Q: The target is a BolA family transcriptional regulator from an unclassified Candidatus Pelagibacter, or possibly one domain of it: MKLEDNIKLKLEKNFSISNIKVVNNSKYHSNHKDSPNNNNSHFLIKIQNRSLSKENKLLVHRQIYSILKDEMKIIHALEIQISE

The starting binder is an antibody Fv: VH: EVQLQESGPSLVKPSQTLSLTCSVTGDPVTNDFWSWIRKFPGNKLEYMGYIDDDDETYYHPSLKSRISITRDTSKNQYYLQLNSVTTEDTATYYCASEFSLVWGAGTTVTVSS VL: DIVLTQSPATLSVTPGDSVSLSCRASQSIGNYLHWYQQKSHESPRLLIKYADSLESGIPSRFSGSGSGTDFTLSINSVETEDFGMYFCQQFHTEPTTFGGGTKLEIK

This is the structural model for those sequences.
């Protein structure tokens, strides 16, 4: 299972929603042809959810980072977009 | 490999404004929340506040009347301004990222006449 | 404000000793606690995030435990480079606060 798929499933389970998008952007930020570990370095999380978009932004970000604490051992950068 | 570097004066006179710059490399300043933290003589740490990815700020209540945190996305920098300083503002000032948890090396500011 | 009380204030040990440092919160903070090491004239170094998650690049002799109000940083077999200040940070409730620190020093 790809890391972006695992991230999506963990977040959907923990927030009880089904429309989270996770995009692996690693190829646009660092592409070291001799370093396959760079394939999981940069991710974008898109959440379209009215309730979460009205929550305190710091708290929602802290929740996402807490849920993904093990995945963050691999990920170098995580961008989070929450919209209505 | 986010890196943060503080810069600014090492000596400020009482009643003046302390202005510091944090230069951020390895990540756009729009990708995290960015904080200022200071360490007093005696090793007590105080969280001063942050600026989020939409320029909204949070300030520690004890500082709210005299603190300002701003950023410049074109320079990839953010700033601390602390007005009306006293000798009690003598500290080492750190910039730090809220989620990547990287700290700058710190800059010591002495407030003295 | 959430008060973090660290104990002991100073801990004098010989390299090779194993130690435990305490951080106690004035109210429950779940697992929203980080541990840092700071040596003289250096930036704080993140050791443990979310109470028990070892940061990448930190030696495995460091470990964290606890949740709610009582948290422990353990160092198994202290090395000479481990001497310095250790502090905890809570980020559950604004304002973010820090403990007063524990100084780990050579006996």
């Amino acid at each position: 299972m790809k890391l972006e798929d695992n991230i999506k499933l963990k977040l959907e389970k923990n927030f009880s929603i089904s429309n989270i998008k996770v995009v692996n952007n690693s190829k646009y930020h660092s592409n070291h042809k001799d370093s396959p570990n760079n394939n999981n370095s940069h991710f974008l999380i898109k959440i379209q959810n009215r309730s979460l978009s009205k929550e305190n932004k710091l708290l929602v970000h802290r929740q996402i980072y807490s849920i993904l604490k093990d995945e963050m051992k691999i990920i170098h950068a995580l961008e989070i977009q929450i919209s209505e | 490999e986010v890196q943060l570097q503080e810069s600014g004066p090492s000596l400020v006179k009482p009643s003046q404004t302390l202005s510091l710059t944090c230069s951020v490399t390895g990540d756009p300043v729009t990708n995290d929340f960015w904080s200022w933290i200071r360490k007093f003589p005696g090793n007590k740490l105080e969280y001063m506040g942050y600026i989020d990815d939409d320029d909204e700020t949070y300030y520690h209540p004890s500082l709210k009347s005299r603190i300002s945190i701003t950023r410049d996305t074109s320079k990839n920098q953010y700033y601390l301004q602390l007005n009306s300083v006293t000798t009690e503002d003598t500290a080492t000032y750190y910039c730090a990222s809220e989620f990547s948890l990287v700290w700058g090396a710190g800059t010591t500011v002495t407030v003295s006449s | 404000d959430i008060v973090l009380t660290q104990s002991p204030a100073t801990l004098s040990v010989t390299p090779g000793d194993s130690v435990s440092l305490s951080c106690r919160a004035s109210q429950s903070i779940g697992n929203y606690l980080h541990w840092y090491q700071q040596k003289s004239h250096e930036s704080p170094r993140l050791l443990i995030k979310y109470a028990d998650s070892l940061e990448s690049g930190i030696p495995s002799r460091f470990s964290g435990s606890g949740s709610g109000t009582d948290f422990t940083l353990s160092i198994n077999s202290v090395e000479t480079e481990d001497f310095g200040m250790y502090f905890c940070q809570q980020f559950h409730t604004e304002p973010t606060t820090f403990g007063g620190g524990t100084k780990l020093e050579i006996k």

Where do they meet?

A: At a mostly helical site on the target: K57, L58, L59, H61, R62, Y65, S66, K69 and K73, plus N56 in a loop. Target residues have no prefix, while H: and L: mark the binder's heavy and light chains, each numbered sequentially. All structures and outcomes here come from comparing predicted interfaces, not from measurement.

Q: The baseline is the best design so far, initially the starting one. What does H:D54->S do to it?

A: H:D54, in CDR-H2, forms a salt bridge with K57. Predicted affinity is about unchanged, so the baseline stays. Serine hydrogen-bonds to the same lysine. H:D52 and H:D53 also pair with K57, which may make this negative charge dispensable.

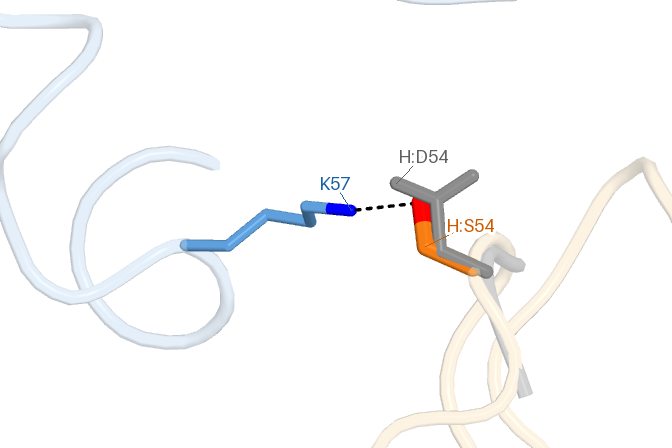
H:D54->S beside K57, with the old side chain gray, the new one orange and target residues blue. These views use one predicted model apiece and draw its polar contacts as dashes; the text counts only contacts that most of the models share.

Q: What about L:F91->V, in CDR-L3?

A: The phenylalanine lies against R62 and hydrogen-bonds to it through the backbone. Predicted affinity rises, and this variant becomes the baseline. Valine keeps both interactions, and others appear: H:E98 meets L58, L:Y32 meets Q63, and L:N31 hydrogen-bonds to S66. The smaller side chain probably lets the surrounding loops settle closer to the target.

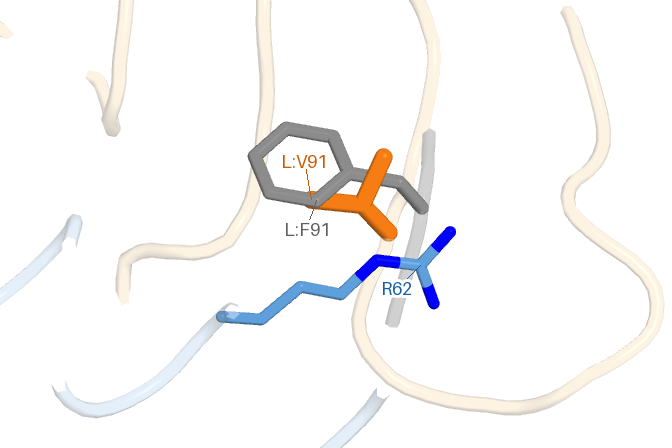
L:F91->V with target residue R62.

Q: And L:S53->A?

A: This CDR-L2 serine rests against K69. The substitution is expected to make little difference and is not kept. Alanine touches K69 too, although a hydrogen bond from L:E94 to N56 is lost elsewhere. The serine hydroxyl seems to contribute little.

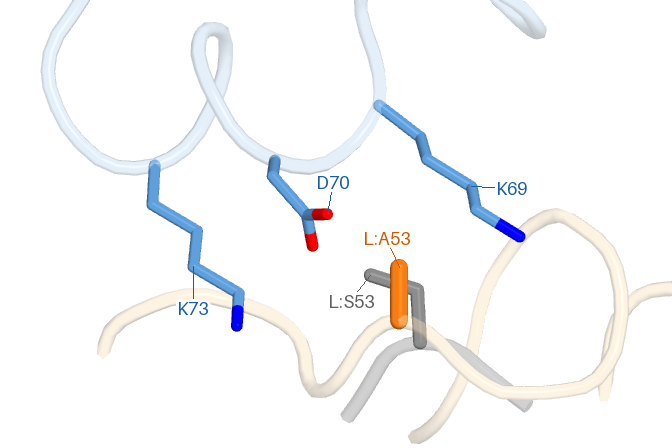
L:S53->A near the target's K69, D70 and K73.

Q: How does L:T96->R fare?

A: L:T96, in CDR-L3, hydrogen-bonds to R62. Predicted affinity falls sharply, so threonine stays. The variant cannot be placed reliably on the target, leaving its contacts unknown. A long, positive side chain beside R62 would plausibly both crowd and repel it.

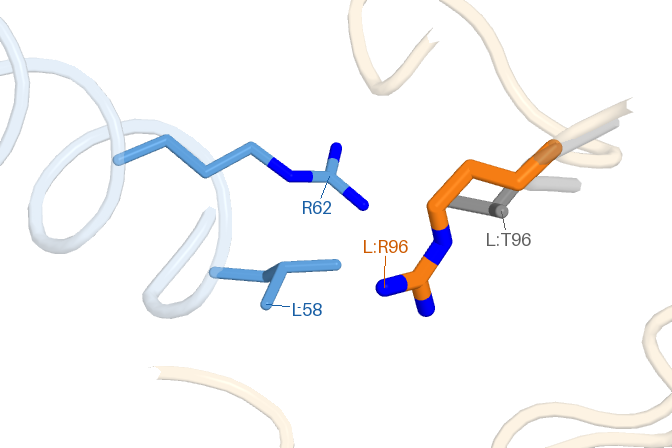
L:T96->R with target residues L58 and R62.

Q: What happens with L:Y50->N?

A: This CDR-L2 tyrosine lies across Y65, S66 and K69. Replacing it is expected to hurt badly, and the baseline stands. No trustworthy arrangement of the complex emerges. Asparagine is likely too short and polar to cover the stretch of helix that the ring spans.

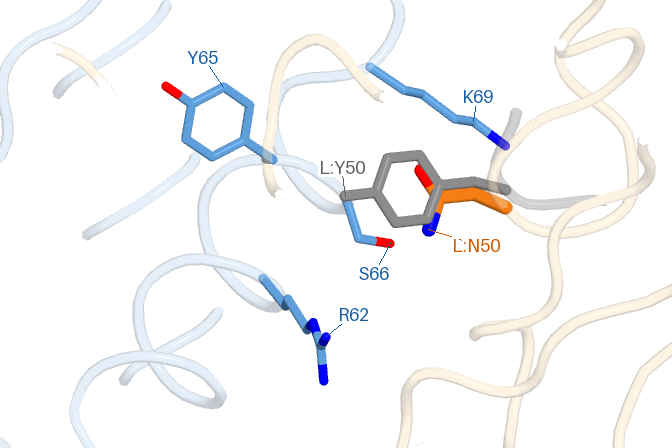
L:Y50->N facing the target's R62, Y65, S66 and K69.

Q: What does L:S53->L do?

A: It replaces the serine that touches K69. Predicted affinity falls, so serine remains. Leucine reaches K73 as well as K69, so the contacts alone do not explain the loss. Perhaps a bulky hydrophobic group is poorly suited to these charged surroundings.

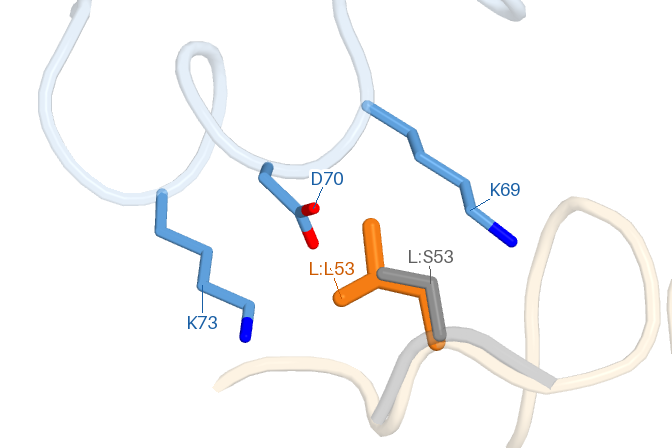
L:S53->L alongside target residues K69, D70 and K73.

Q: And L:S53->K?

A: Starting again from serine against K69, predicted affinity falls steeply, and the variant is dropped. Its position on the target is uncertain. Repulsion from K69 and K73 may add to the cost of bulk, which would fit alanine being tolerated and leucine doing less harm than lysine.

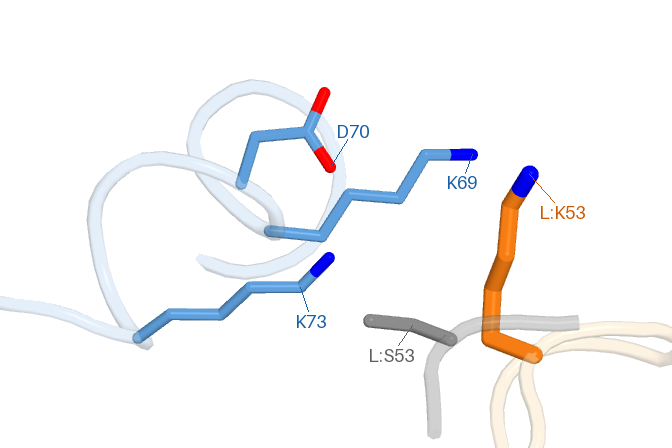
L:S53->K with K69, D70 and K73 of the target.

Q: What about its neighbour, with L:L54->R?

A: L:L54, also in CDR-L2, only grazes K73. Predicted affinity holds roughly level, and leucine is retained. Arginine makes equally marginal contact, while the L:E94 hydrogen bond to N56 disappears. This position is probably too peripheral for its charge to matter much.

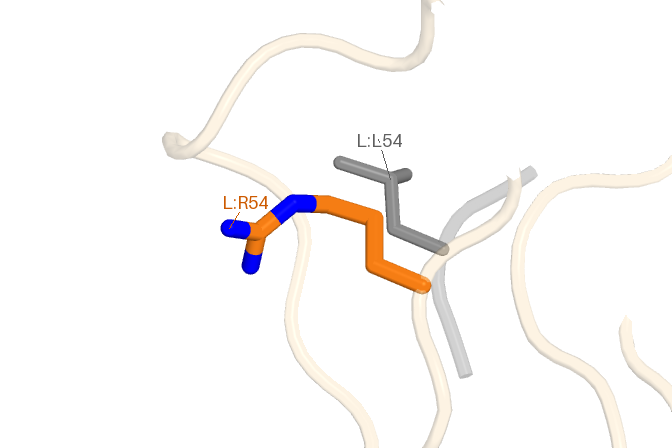
L:L54->R, with no target residue close enough to be drawn.

Q: How does L:Y50->M turn out?

A: It removes the ring that covers Y65, S66 and K69. This is expected to hurt greatly, so tyrosine stays. The modelled complex is too uncertain to read contacts from. Since neither polar asparagine nor hydrophobic methionine can stand in, the tyrosine's broad, rigid shape may be what counts.

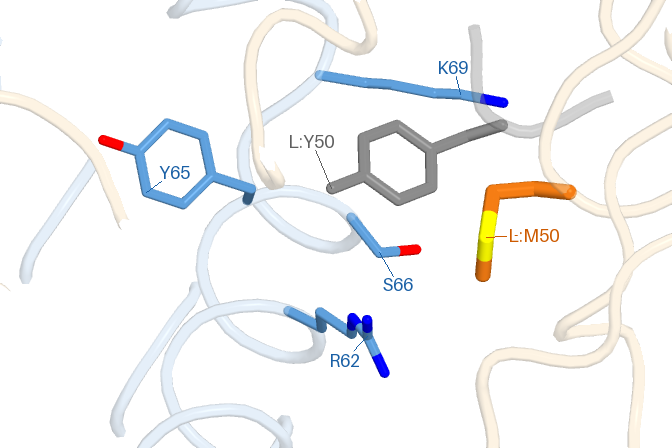
L:Y50->M beside target residues R62, Y65, S66 and K69.

Q: On the heavy chain, what does H:D52->R do?

A: H:D52, in CDR-H2, is salt-bridged to K57. Predicted affinity falls a long way, and the baseline is unchanged. There is no dependable placement for this variant. The charge reversal presumably trades attraction to K57 for repulsion and pushes a large residue into the aspartate cluster.

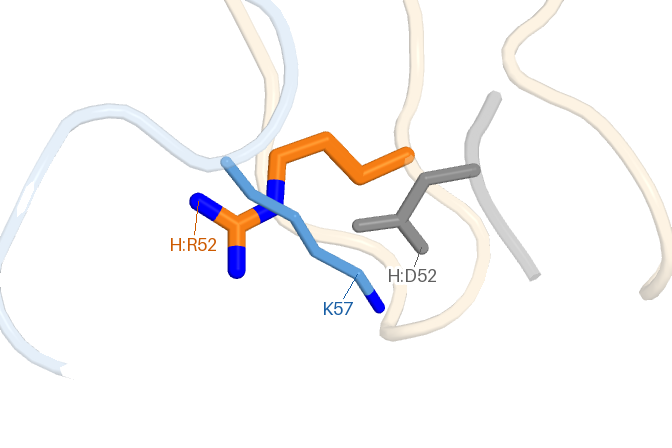
H:D52->R next to the target's K57.

Q: And H:F99->M, in CDR-H3?

A: The phenylalanine sits against L58, H61, R62 and Y65. The substitution is expected to help, and it joins L:F91->V in the baseline. Methionine touches H61 and Y65, and L:V91 loses its backbone hydrogen bond to R62. Those contacts do not account for the gain, though a flexible chain may fit this spot more comfortably than a ring.

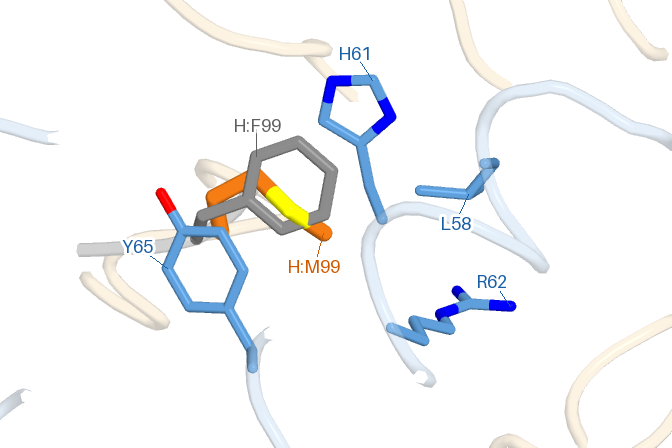
H:F99->M among target residues L58, H61, R62 and Y65.

Q: What comes of L:V91->D?

A: In the current baseline, valine simply rests against R62. Predicted affinity falls, and valine is kept. Yet aspartate preserves that contact, restores the backbone hydrogen bond and adds a salt bridge to R62. Stripping water from a carboxylate may cost more than the pairing returns, especially as R62 already has a partner in H:E98.

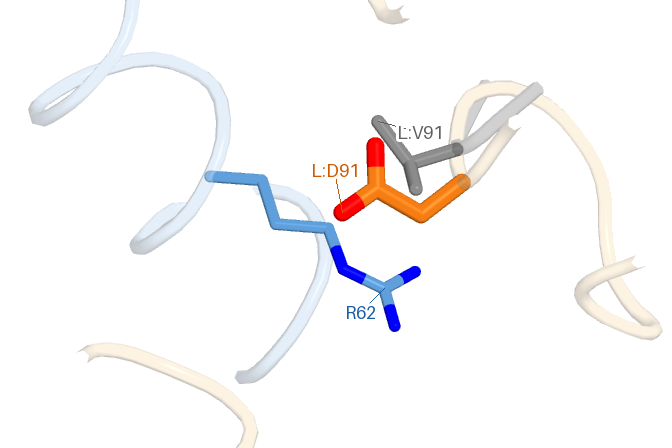
L:V91->D beside R62 of the target.

Q: And L:V91->Y?

A: The same valine against R62 gives way to a ring. The change is expected to hurt severely and is discarded. Tyrosine still touches R62, but L:S53 loses contact with K69. As with the original phenylalanine, bulk here may hold the light chain away from the helix.

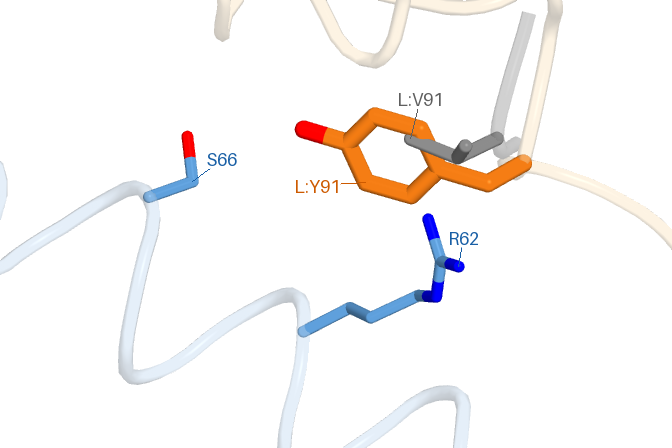
L:V91->Y with target residues R62 and S66.

Q: What about L:Y32->L, in CDR-L1?

A: This tyrosine contacts Q63 and S66. Predicted affinity rises, and the substitution is carried into the baseline. Leucine lies against R62 instead. Its compact, branched side chain may suit the hydrocarbon portion of that arginine.

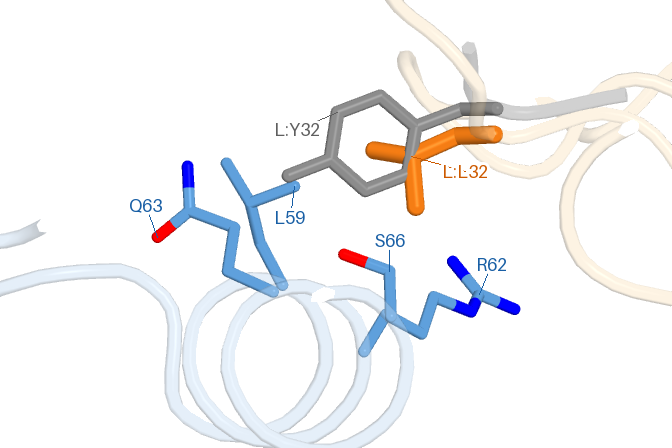
L:Y32->L near the target's L59, R62, Q63 and S66.

Q: What does L:E94->K do?

A: L:E94, in CDR-L3, hydrogen-bonds to N56. With lysine, predicted affinity falls heavily, so glutamate stays. Lysine scarcely reaches N56, and L:Y50 loses a backbone hydrogen bond to K69. Other variants lose the N56 bond at little cost, so the likelier problem is added positive charge facing an already basic site.

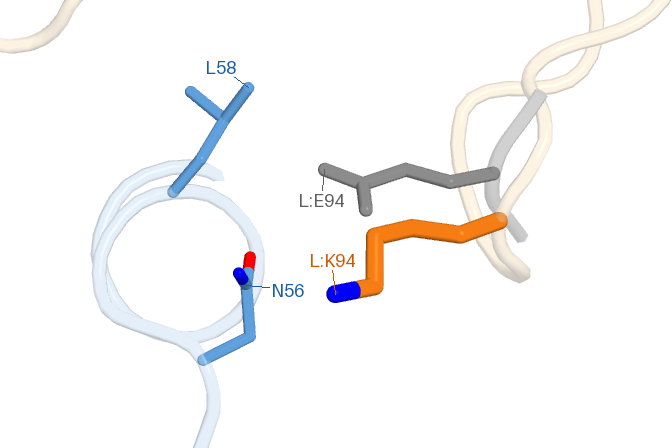
L:E94->K with N56 and L58 of the target.

Q: Which design is best overall?

A: The one combining H:F99->M/L:Y32->L/L:F91->V: VH: EVQLQESGPSLVKPSQTLSLTCSVTGDPVTNDFWSWIRKFPGNKLEYMGYIDDDDETYYHPSLKSRISITRDTSKNQYYLQLNSVTTEDTATYYCASEMSLVWGAGTTVTVSS VL: DIVLTQSPATLSVTPGDSVSLSCRASQSIGNLLHWYQQKSHESPRLLIKYADSLESGIPSRFSGSGSGTDFTLSINSVETEDFGMYFCQQVHTEPTTFGGGTKLEIK

Its predicted affinity is far above the starting design's, with moderate confidence in the modelled interface. In this complex H:M99 touches R62 as well as H61 and Y65, and L:V91 again makes its backbone hydrogen bond to R62.

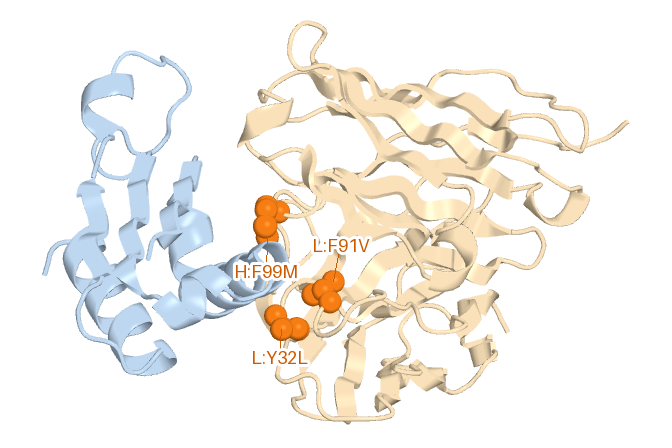
The whole final complex, with the target pale blue, the binder pale orange and side chains that differ from the start as orange spheres.

Q: So what does this target want from a binder?

A: The predictions favor acidic partners for its basic residues: the CDR-H2 aspartates around K57, where H:D54 can also be serine, H:E98 at R62, and L:D52 at K69. They also favor keeping tyrosine at L:50, glutamate at L:94 and threonine at L:96. H:F33 and H:Y50 cover L58, though no variant tests them.

Around R62, moderately sized nonpolar side chains do better than the original rings: methionine at H:99, leucine at L:32 and valine at L:91. L:53 is best left small. The predictions argue against rings or aspartate at L:91, and against positive charge at H:52, L:53, L:94 and L:96.